# Designing a minibinder against a Brevibacillus NUDIX protein

The most distinctive residue of this site is a leucine on a β-strand, which offers its backbone for hydrogen bonding and its side chain for hydrophobic packing. It belongs to the target, a NUDIX domain-containing protein from Brevibacillus, and facing it is a 94-residue minibinder. Every complex here is a computed model, and every binding outcome is predicted from those models rather than measured.

Target sequence: MATKMVSTVIVQEDQFLLIREESKECGGLWNIPSGVVQAGEKIMDAAVREASEKTALQVDLIGLAGIYQFVDATGEQVVCNVFTATVSGGSIQIDGTKIIEARWFRLTEIEQLDDDTLCHAHLVRRVFEDIKNNGKNG

Starting binder: QKFFRSFKFSYDGDDKGQLLFLVENFQEMFEEIFEYLADDDENYKYAEEVFDEFQDELNKLIKELEKKEDDDFDSSDYIDELEDIMFEFIIRLQ

This is the structural model for those sequences.
Amino acid sequence: MATKMVSTVIVQEDQFLLIREESKECGGLWNIPSGVVQAGEKIMDAAVREASEKTALQVDLIGLAGIYQFVDATGEQVVCNVFTATVSGGSIQIDGTKIIEARWFRLTEIEQLDDDTLCHAHLVRRVFEDIKNNGKNG
Amino acid sequence: QKFFRSFKFSYDGDDKGQLLFLVENFQEMFEEIFEYLADDDENYKYAEEVFDEFQDELNKLIKELEKKEDDDFDSSDYIDELEDIMFEFIIRLQ
Repeated sequence: MATKMVSTVIVQEDQFLLIREESKECGGLWNIPSGVVQAGEKIMDAAVREASEKTALQVDLIGLAGIYQFVDATGEQVVCNVFTATVSGGSIQIDGTKIIEARWFRLTEIEQLDDDTLCHAHLVRRVFEDIKNNGKNG
Repeated sequence: QKFFRSFKFSYDGDDKGQLLFLVENFQEMFEEIFEYLADDDENYKYAEEVFDEFQDELNKLIKELEKKEDDDFDSSDYIDELEDIMFEFIIRLQ
């Protein structure tokens, strides 16, 4: 069974927004705001919706960082569409139950995080490596 | 539009079904992006031609994948082809 997902890399002042969620898979770990694309939902709409649901931010998508296929910890096949975005409105509001914390990180700070603190560390590392390399080629 | 300028992709699977799912996701994603860009591009007609040719190439790849028997499947050949298709697409939209 294959799952279609989105992640939204929200960029502000050379910093990236990560969140910590309460979940069985990634409880307490840092992640890019992410979620499942719902049936009948456009992929780009899902990316904006998930960012809003998890952070209260309104975002404008500014690019497709990449499309990543992997098998998750439960054996489910995943294709994750990762976008870059900027803030167009709203202020960060964390509900304190499902979303525990949100924090802005510089890229070098993300590189210094232990993999044990990252949800899907391999994916997160790959995404930020790709964003770093794309900026150099840009 | 800069949406594709830096695009990357990865594939960590080893069977036809996983690769087919990835290629179909490419088709869906690029159709959405084209619809997103269509109202703002002064070169709309050229961009439409490039997107149509890109979709034709992906459709050919899908048909090849659907015909391939699992016991002879080697994803690396198809990943190389997908990379070539993406490279050409990005260059033509520069």

The binder's N-terminal loop and first strand make backbone hydrogen bonds along the target strand from Leu64 to Gln69. Its first helix covers the neighboring hydrophobic surface, including target Ile43, Met44, Leu64, Ile67 and Val79. Each mutant is built on the best design so far and compared with it.

## R5K + E28P + Y36R

The R5K + E28P + Y36R mutant is predicted to engage the target less strongly than the starting design. Lys5 loses the arginine's hydrogen bond to target Gly138, and Pro28 gives up a salt bridge to Lys4 and packing against Ile43. Arg36 keeps the contact with target Met44 and adds a salt bridge to Asp45. I suspect the proline, which tends to disrupt helices, but its effect is not isolated.

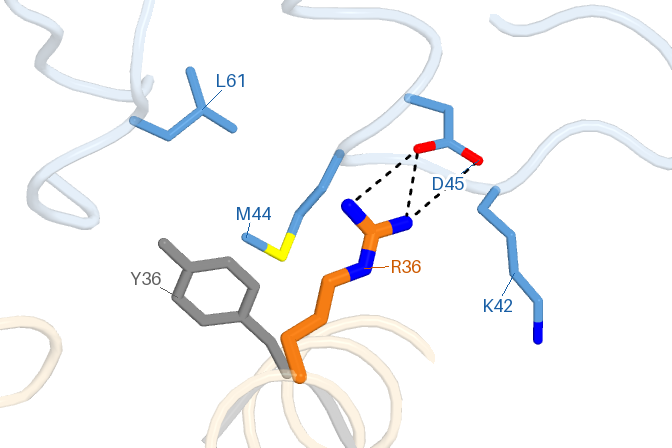
Y36R near target Lys42, Met44, Asp45 and Leu61, with the old side chain gray, the new one orange and target residues blue. Only one of the repeated predictions is pictured each time, with dashes for its possible hydrogen bonds; only those that persist from model to model count as bonds in the text.

## F7T

The predicted effect of F7T on binding is negative. In the binder's loop, Phe7 lies across target Leu64, Gly66 and Ile67. Threonine reaches only Leu64, though it hydrogen-bonds to that backbone. The new bond apparently does not repay the lost coverage.

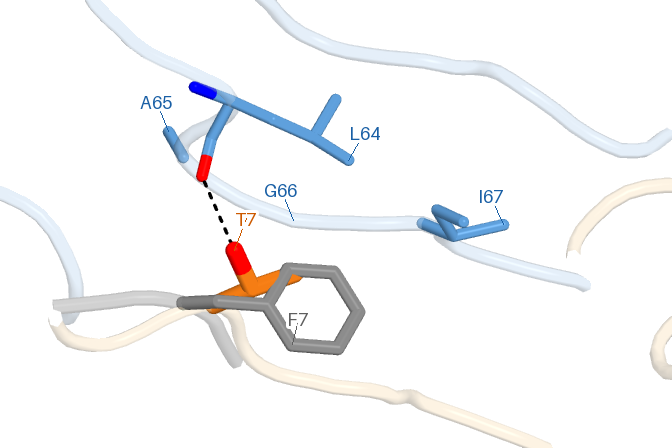
F7T beside target Leu64, Ala65, Gly66 and Ile67.

## E32A

If I had to sum up the prediction for E32A in a word, it'd be worse. Glu32, on the binder's first helix, rests against target Lys42 and Ile43 and hydrogen-bonds to the backbone of Ile43 and Met44. Alanine touches only Met44 and is probably too short to fill the space.

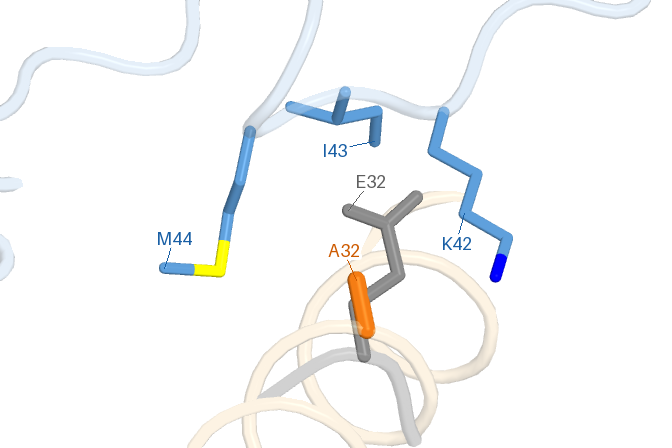
E32A beside target Lys42, Ile43 and Met44.

## F30L

The F30L mutant is expected to bind less strongly than the starting design. Phe30 reaches from the first helix to target Leu64, whereas leucine makes no lasting contact. Both are hydrophobic, so the ring's reach and shape likely matter.

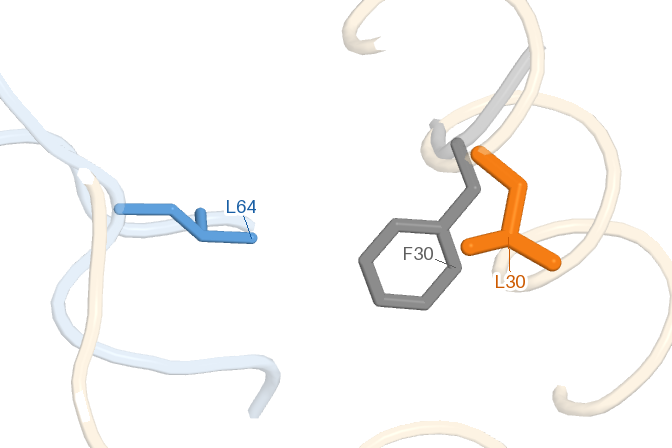
F30L with target Leu64.

## V50I

The computed effect of V50I on binding is positive, and the mutation is carried forward. Neither side chain at this second-helix position holds a contact with the target, although binder Met29 now packs against target Leu64. The extra methylene group may adjust the binder's internal packing, but the contacts offer no direct explanation.

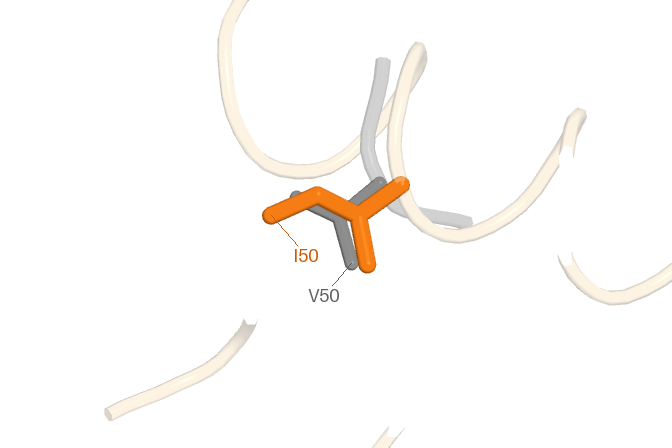
V50I, with no target residue near enough to draw.

## F7I + F9K + E35Y

In short, the prediction for F7I + F9K + E35Y is far worse. Ile7 keeps target Leu64 but lets go of Gly66 and Ile67. On the binder's strand, Lys9 loses the phenylalanine's packing against target Ile67 and only grazes Arg126. On the helix, Tyr35 forfeits the salt bridge to target Lys42. Hydrophobic and charged contacts go together, so I cannot apportion the damage.

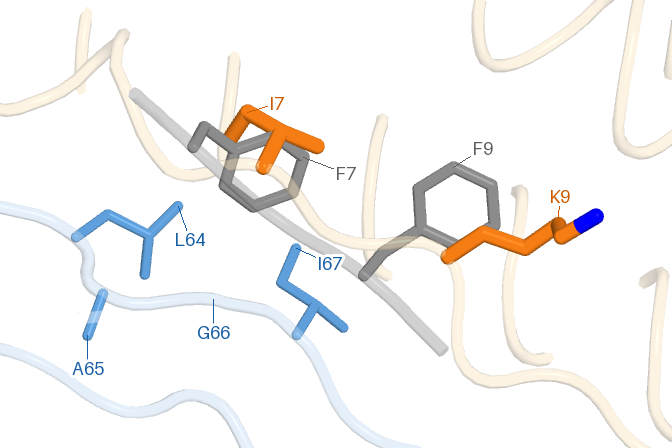
F7I and F9K along target Leu64, Ala65, Gly66 and Ile67.

## F3T

The F3T mutant is predicted to engage the target less strongly than the best design so far. The loop residue Phe3 nestles among target Met44, Phe83 and the stretch from Leu61 to Leu64, with a backbone hydrogen bond to Leu64. Threonine merely brushes Ile62. Binder Phe4 takes over part of the vacated surface, apparently without making up the loss.

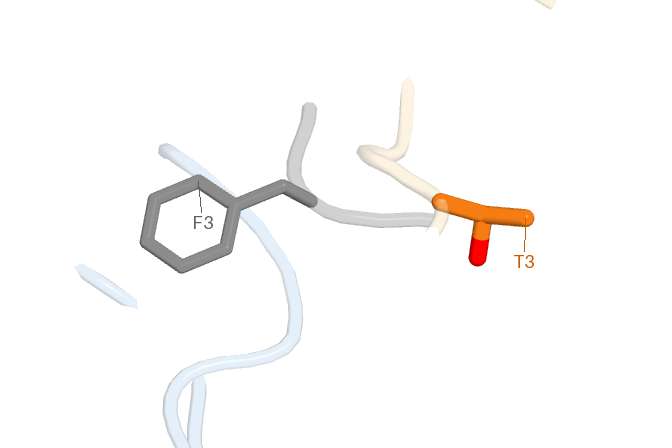
F3T, with the old binder overlaid on the new pose and no target residue close enough to draw.

## Q18E

The modelled effect of Q18E on binding is neutral, and it is not kept. This first-helix position loses its hydrogen bond to target Gln69 but still leans on Gln77, suggesting that the bond contributes little.

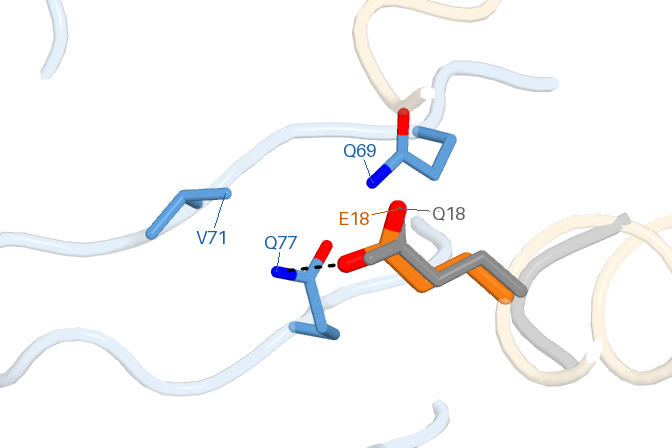
Q18E near target Gln69, Val71 and Gln77.

## K2E

In a word, the prediction for K2E is neutral. Binder Lys2 only skims target Ile62, and glutamate finds no stable partner, so reversing the charge at this end of the loop seems to disturb little. Lys2 stays.

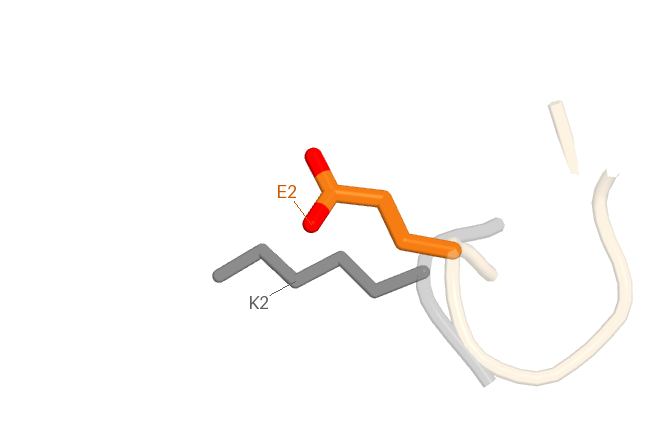
K2E, with no target residue within drawing distance.

## R5I

The R5I mutant is predicted to bind more strongly than the best design so far, and R5I joins V50I. Arg5 rests against target Gly138, while isoleucine only grazes Leu64.

The larger change is in the surrounding loop. Binder Phe4 gains backbone hydrogen bonds to target Ile62 and Leu64 and packs against Asn134. Meanwhile, binder Phe3 loses its backbone bond to Leu64, and Phe7 its packing there. I infer that the gain comes from the loop settling differently along the target strand.

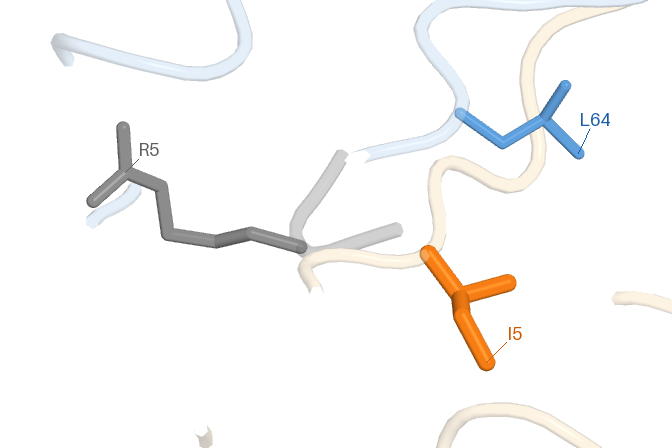
R5I near target Leu64, with the old binder overlaid on the new pose.

## K8Y + Q18S + M29L

The predicted effect of K8Y + Q18S + M29L on binding is positive, and all three are carried forward. Tyr8 retains the backbone pairing with target Ile67 and the contact with Asp130, and extends along that target helix to Asn133 and Asn134. Ser18 still touches target Gln77 but loses a backbone hydrogen bond to it. Leu29 keeps target Ile43, Leu64, Ile67 and Phe83 while releasing Met44 and Asn81. The tyrosine's broad ring is a plausible contributor, but no mutant tests it alone.

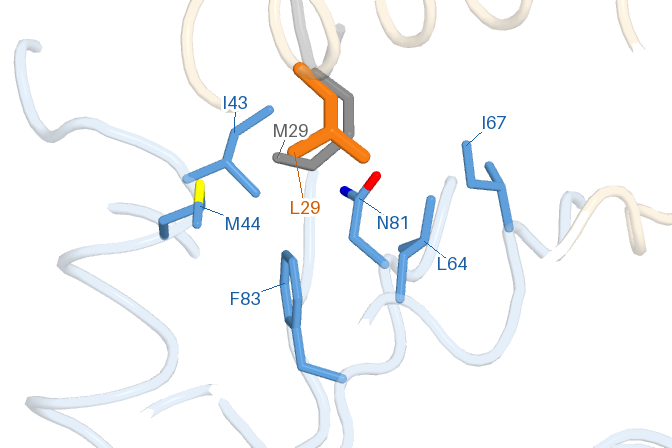
M29L among target Ile43, Met44, Leu64, Ile67, Asn81 and Phe83.

## Y46S

My word for the Y46S prediction is neutral. Neither tyrosine nor serine at this second-helix position has a steady partner on the target, which fits the outcome. The mutation is not kept.

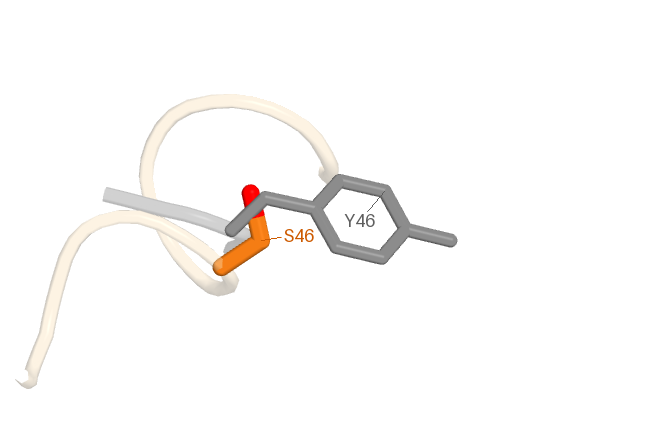
Y46S, with no target residue close enough to show.

## E49R

The E49R mutant is expected to bind about as strongly as the best design so far. This position, also on the second helix, stays off the interface with either charge, and Glu49 remains.

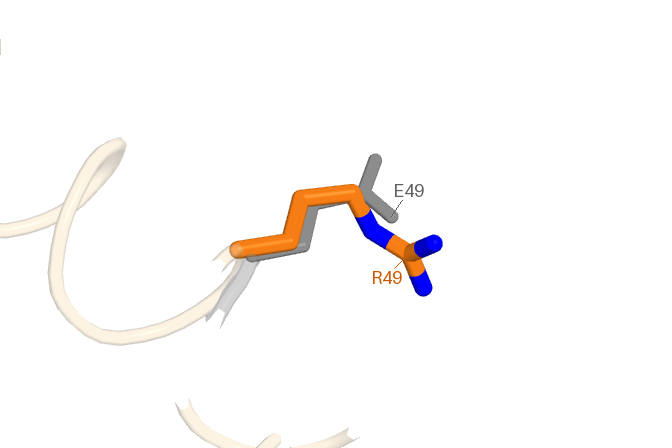
E49R, with no target residue near enough to appear.

## F4R + I5V + S10D

The computed effect of F4R + I5V + S10D on binding is negative. Arg4 preserves the backbone bonds to target Ile62 and Leu64 but loses the packing against Asn134, while Val5 settles onto Leu64. In the binder's strand, Asp10 loses serine's backbone pairing with target Ile67 and Gln69, leaving only glancing contacts. That looks costly, though the loop mutations may share responsibility.

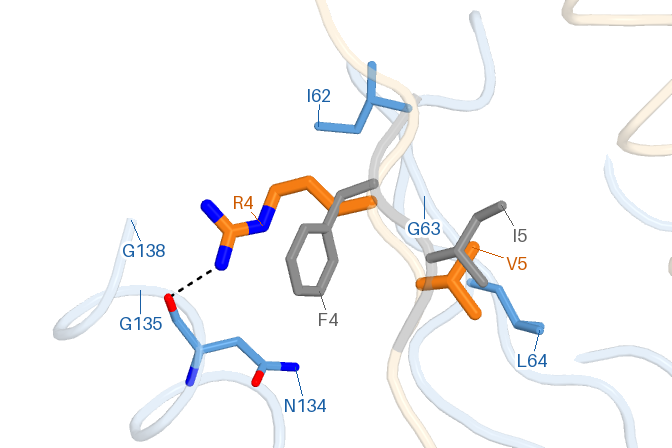
F4R and I5V near target Ile62, Gly63, Leu64 and Asn134.

## D70A

Summed up in a word, D70A is predicted to be neutral. This binder loop position makes no persistent target contact as aspartate or alanine, and the mutation is left behind.

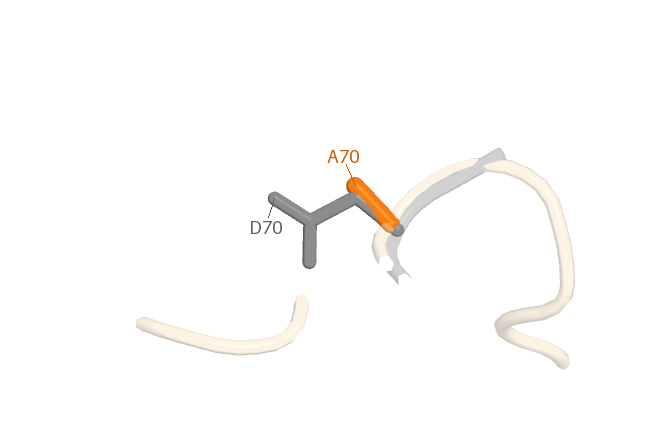
D70A, with no target residue in drawing range.

## S10D + L20E + Y46S

The S10D + L20E + Y46S mutant is predicted to engage the target less strongly than the best design so far. Here Asp10 keeps the backbone pairing with target Ile67 and Gln69 and even adds a salt bridge to Arg126. Binder positions 20 and 46 have no stable target contacts before or after, so the contacts do not explain the decline. Since Y46S alone is neutral, I suspect aspartate's poor fit to strands, or lost internal packing from Leu20 on the first helix.

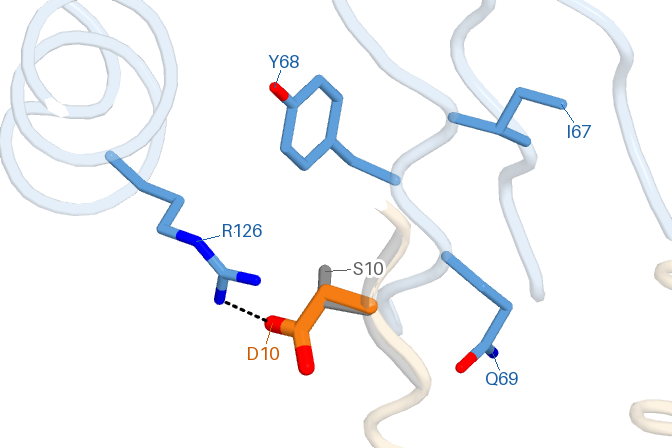
S10D with target Ile67, Tyr68, Gln69 and Arg126.

## E32L

The modelled effect of E32L on binding is neutral, so Glu32 stays. Leucine loses the hydrogen bonds to the backbone of target Ile43 and Met44 but keeps the packing against Lys42 and Ile43. Alanine loses both and fares worse in an earlier design, which suggests that filling this space matters more than the bonds themselves.

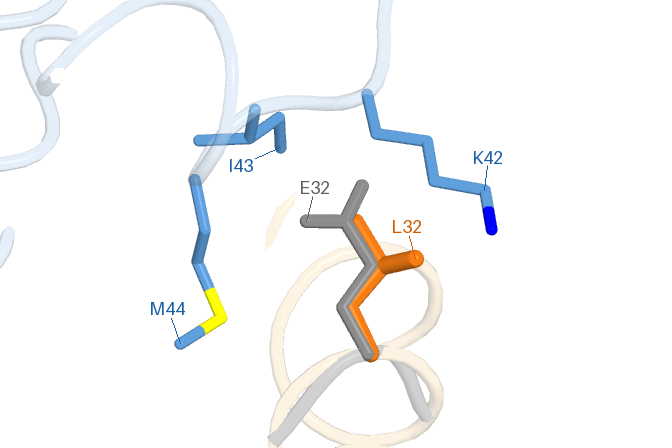
E32L beside target Lys42, Ile43 and Met44.

## S10D + Y11L + E32D

If I had to sum up the prediction for S10D + Y11L + E32D, it'd be far worse. Asp10 keeps its backbone pairing with target Gln69 but loses Ile67. Leu11 lies against Gln69 as the tyrosine does, and Asp32 retains glutamate's hydrogen bonds while trading packing on target Ile43 for Met44.

Farther away, binder Ser6 now pairs with target Ala65 and Ile67, and binder Phe3 loses Met44, Leu61 and Ile62. The N-terminal segment seems to slip along the target, though no single mutation can be blamed.

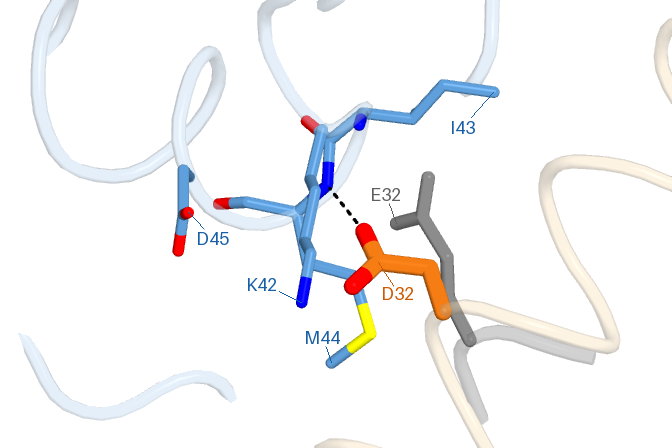
E32D beside target Lys42, Ile43, Met44 and Asp45.

## S6G

The S6G mutant is predicted to bind about as strongly as the best design so far, and it is not kept. Glycine maintains the loop's backbone bond to target Leu64 but drops serine's contacts with Ala65 and Asn134. The backbone appears to do the useful work here.

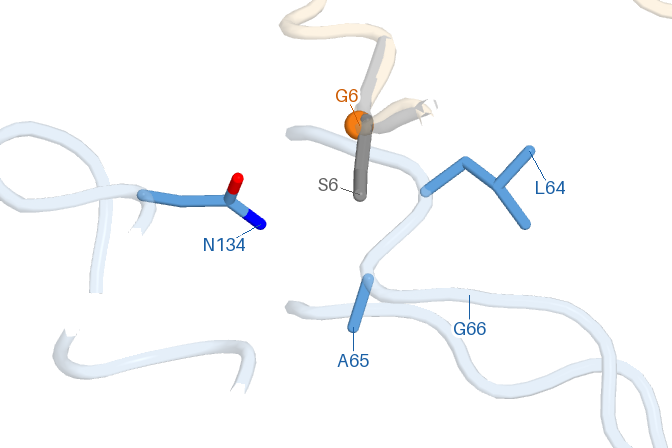
S6G near target Leu64, Ala65, Gly66 and Asn134.

## The final design: R5I + K8Y + Q18S + M29L + V50I

The best design overall carries these five mutations. Its predicted binding is far better than that of the start, and its interface is modelled with confidence.

Final binder: QKFFISFYFSYDGDDKGSLLFLVENFQELFEEIFEYLADDDENYKYAEEIFDEFQDELNKLIKELEKKEDDDFDSSDYIDELEDIMFEFIIRLQ

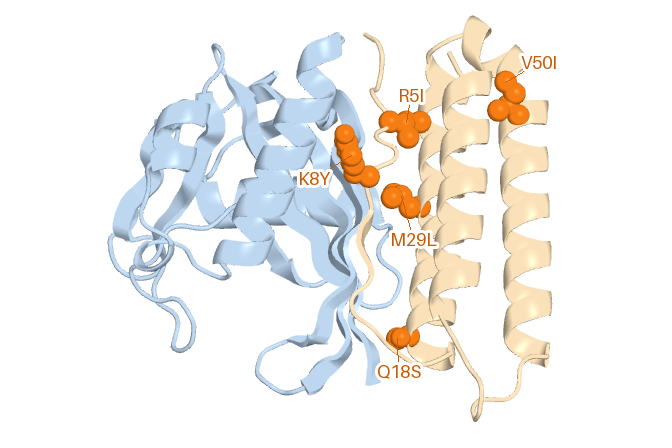
The final complex, with the target pale blue, the binder pale orange and side chains that differ from the start as orange spheres.

## What this target wants from a binder

The predictions favor an extended backbone paired with the target strand from Ile62 to Gln69, supplied here by binder positions 4, 6, 8, 10 and 12. Aromatic side chains accompany it: Phe3 between target Met44 and Phe83, Phe9 on Ile67, and Tyr8 against the helix bearing Asn134. Of these, only Phe3 is tested alone. At binder position 5, isoleucine is favored over arginine, apparently for how the loop settles.

On the binder's first helix, the models favor substantial hydrophobic side chains, with Phe21 over target Val79, and Leu29 and Phe30 around Leu64. Binder position 32 needs enough reach to cover target Lys42 and Ile43, and glutamate or leucine serves. Binder Glu28 and Glu35 pair with target Lys4 and Lys42, although their individual worth is untested.

The predictions argue against shrinking Phe3 or Phe30, or Phe7 while it lies on the target strand. Proline in the interface helix and aspartate at position 10 also deserve caution, though both appear only in combinations. A new salt bridge does not rescue either mutant that gains one, so the safer predicted course is to preserve the strand pairing and its hydrophobic cover first.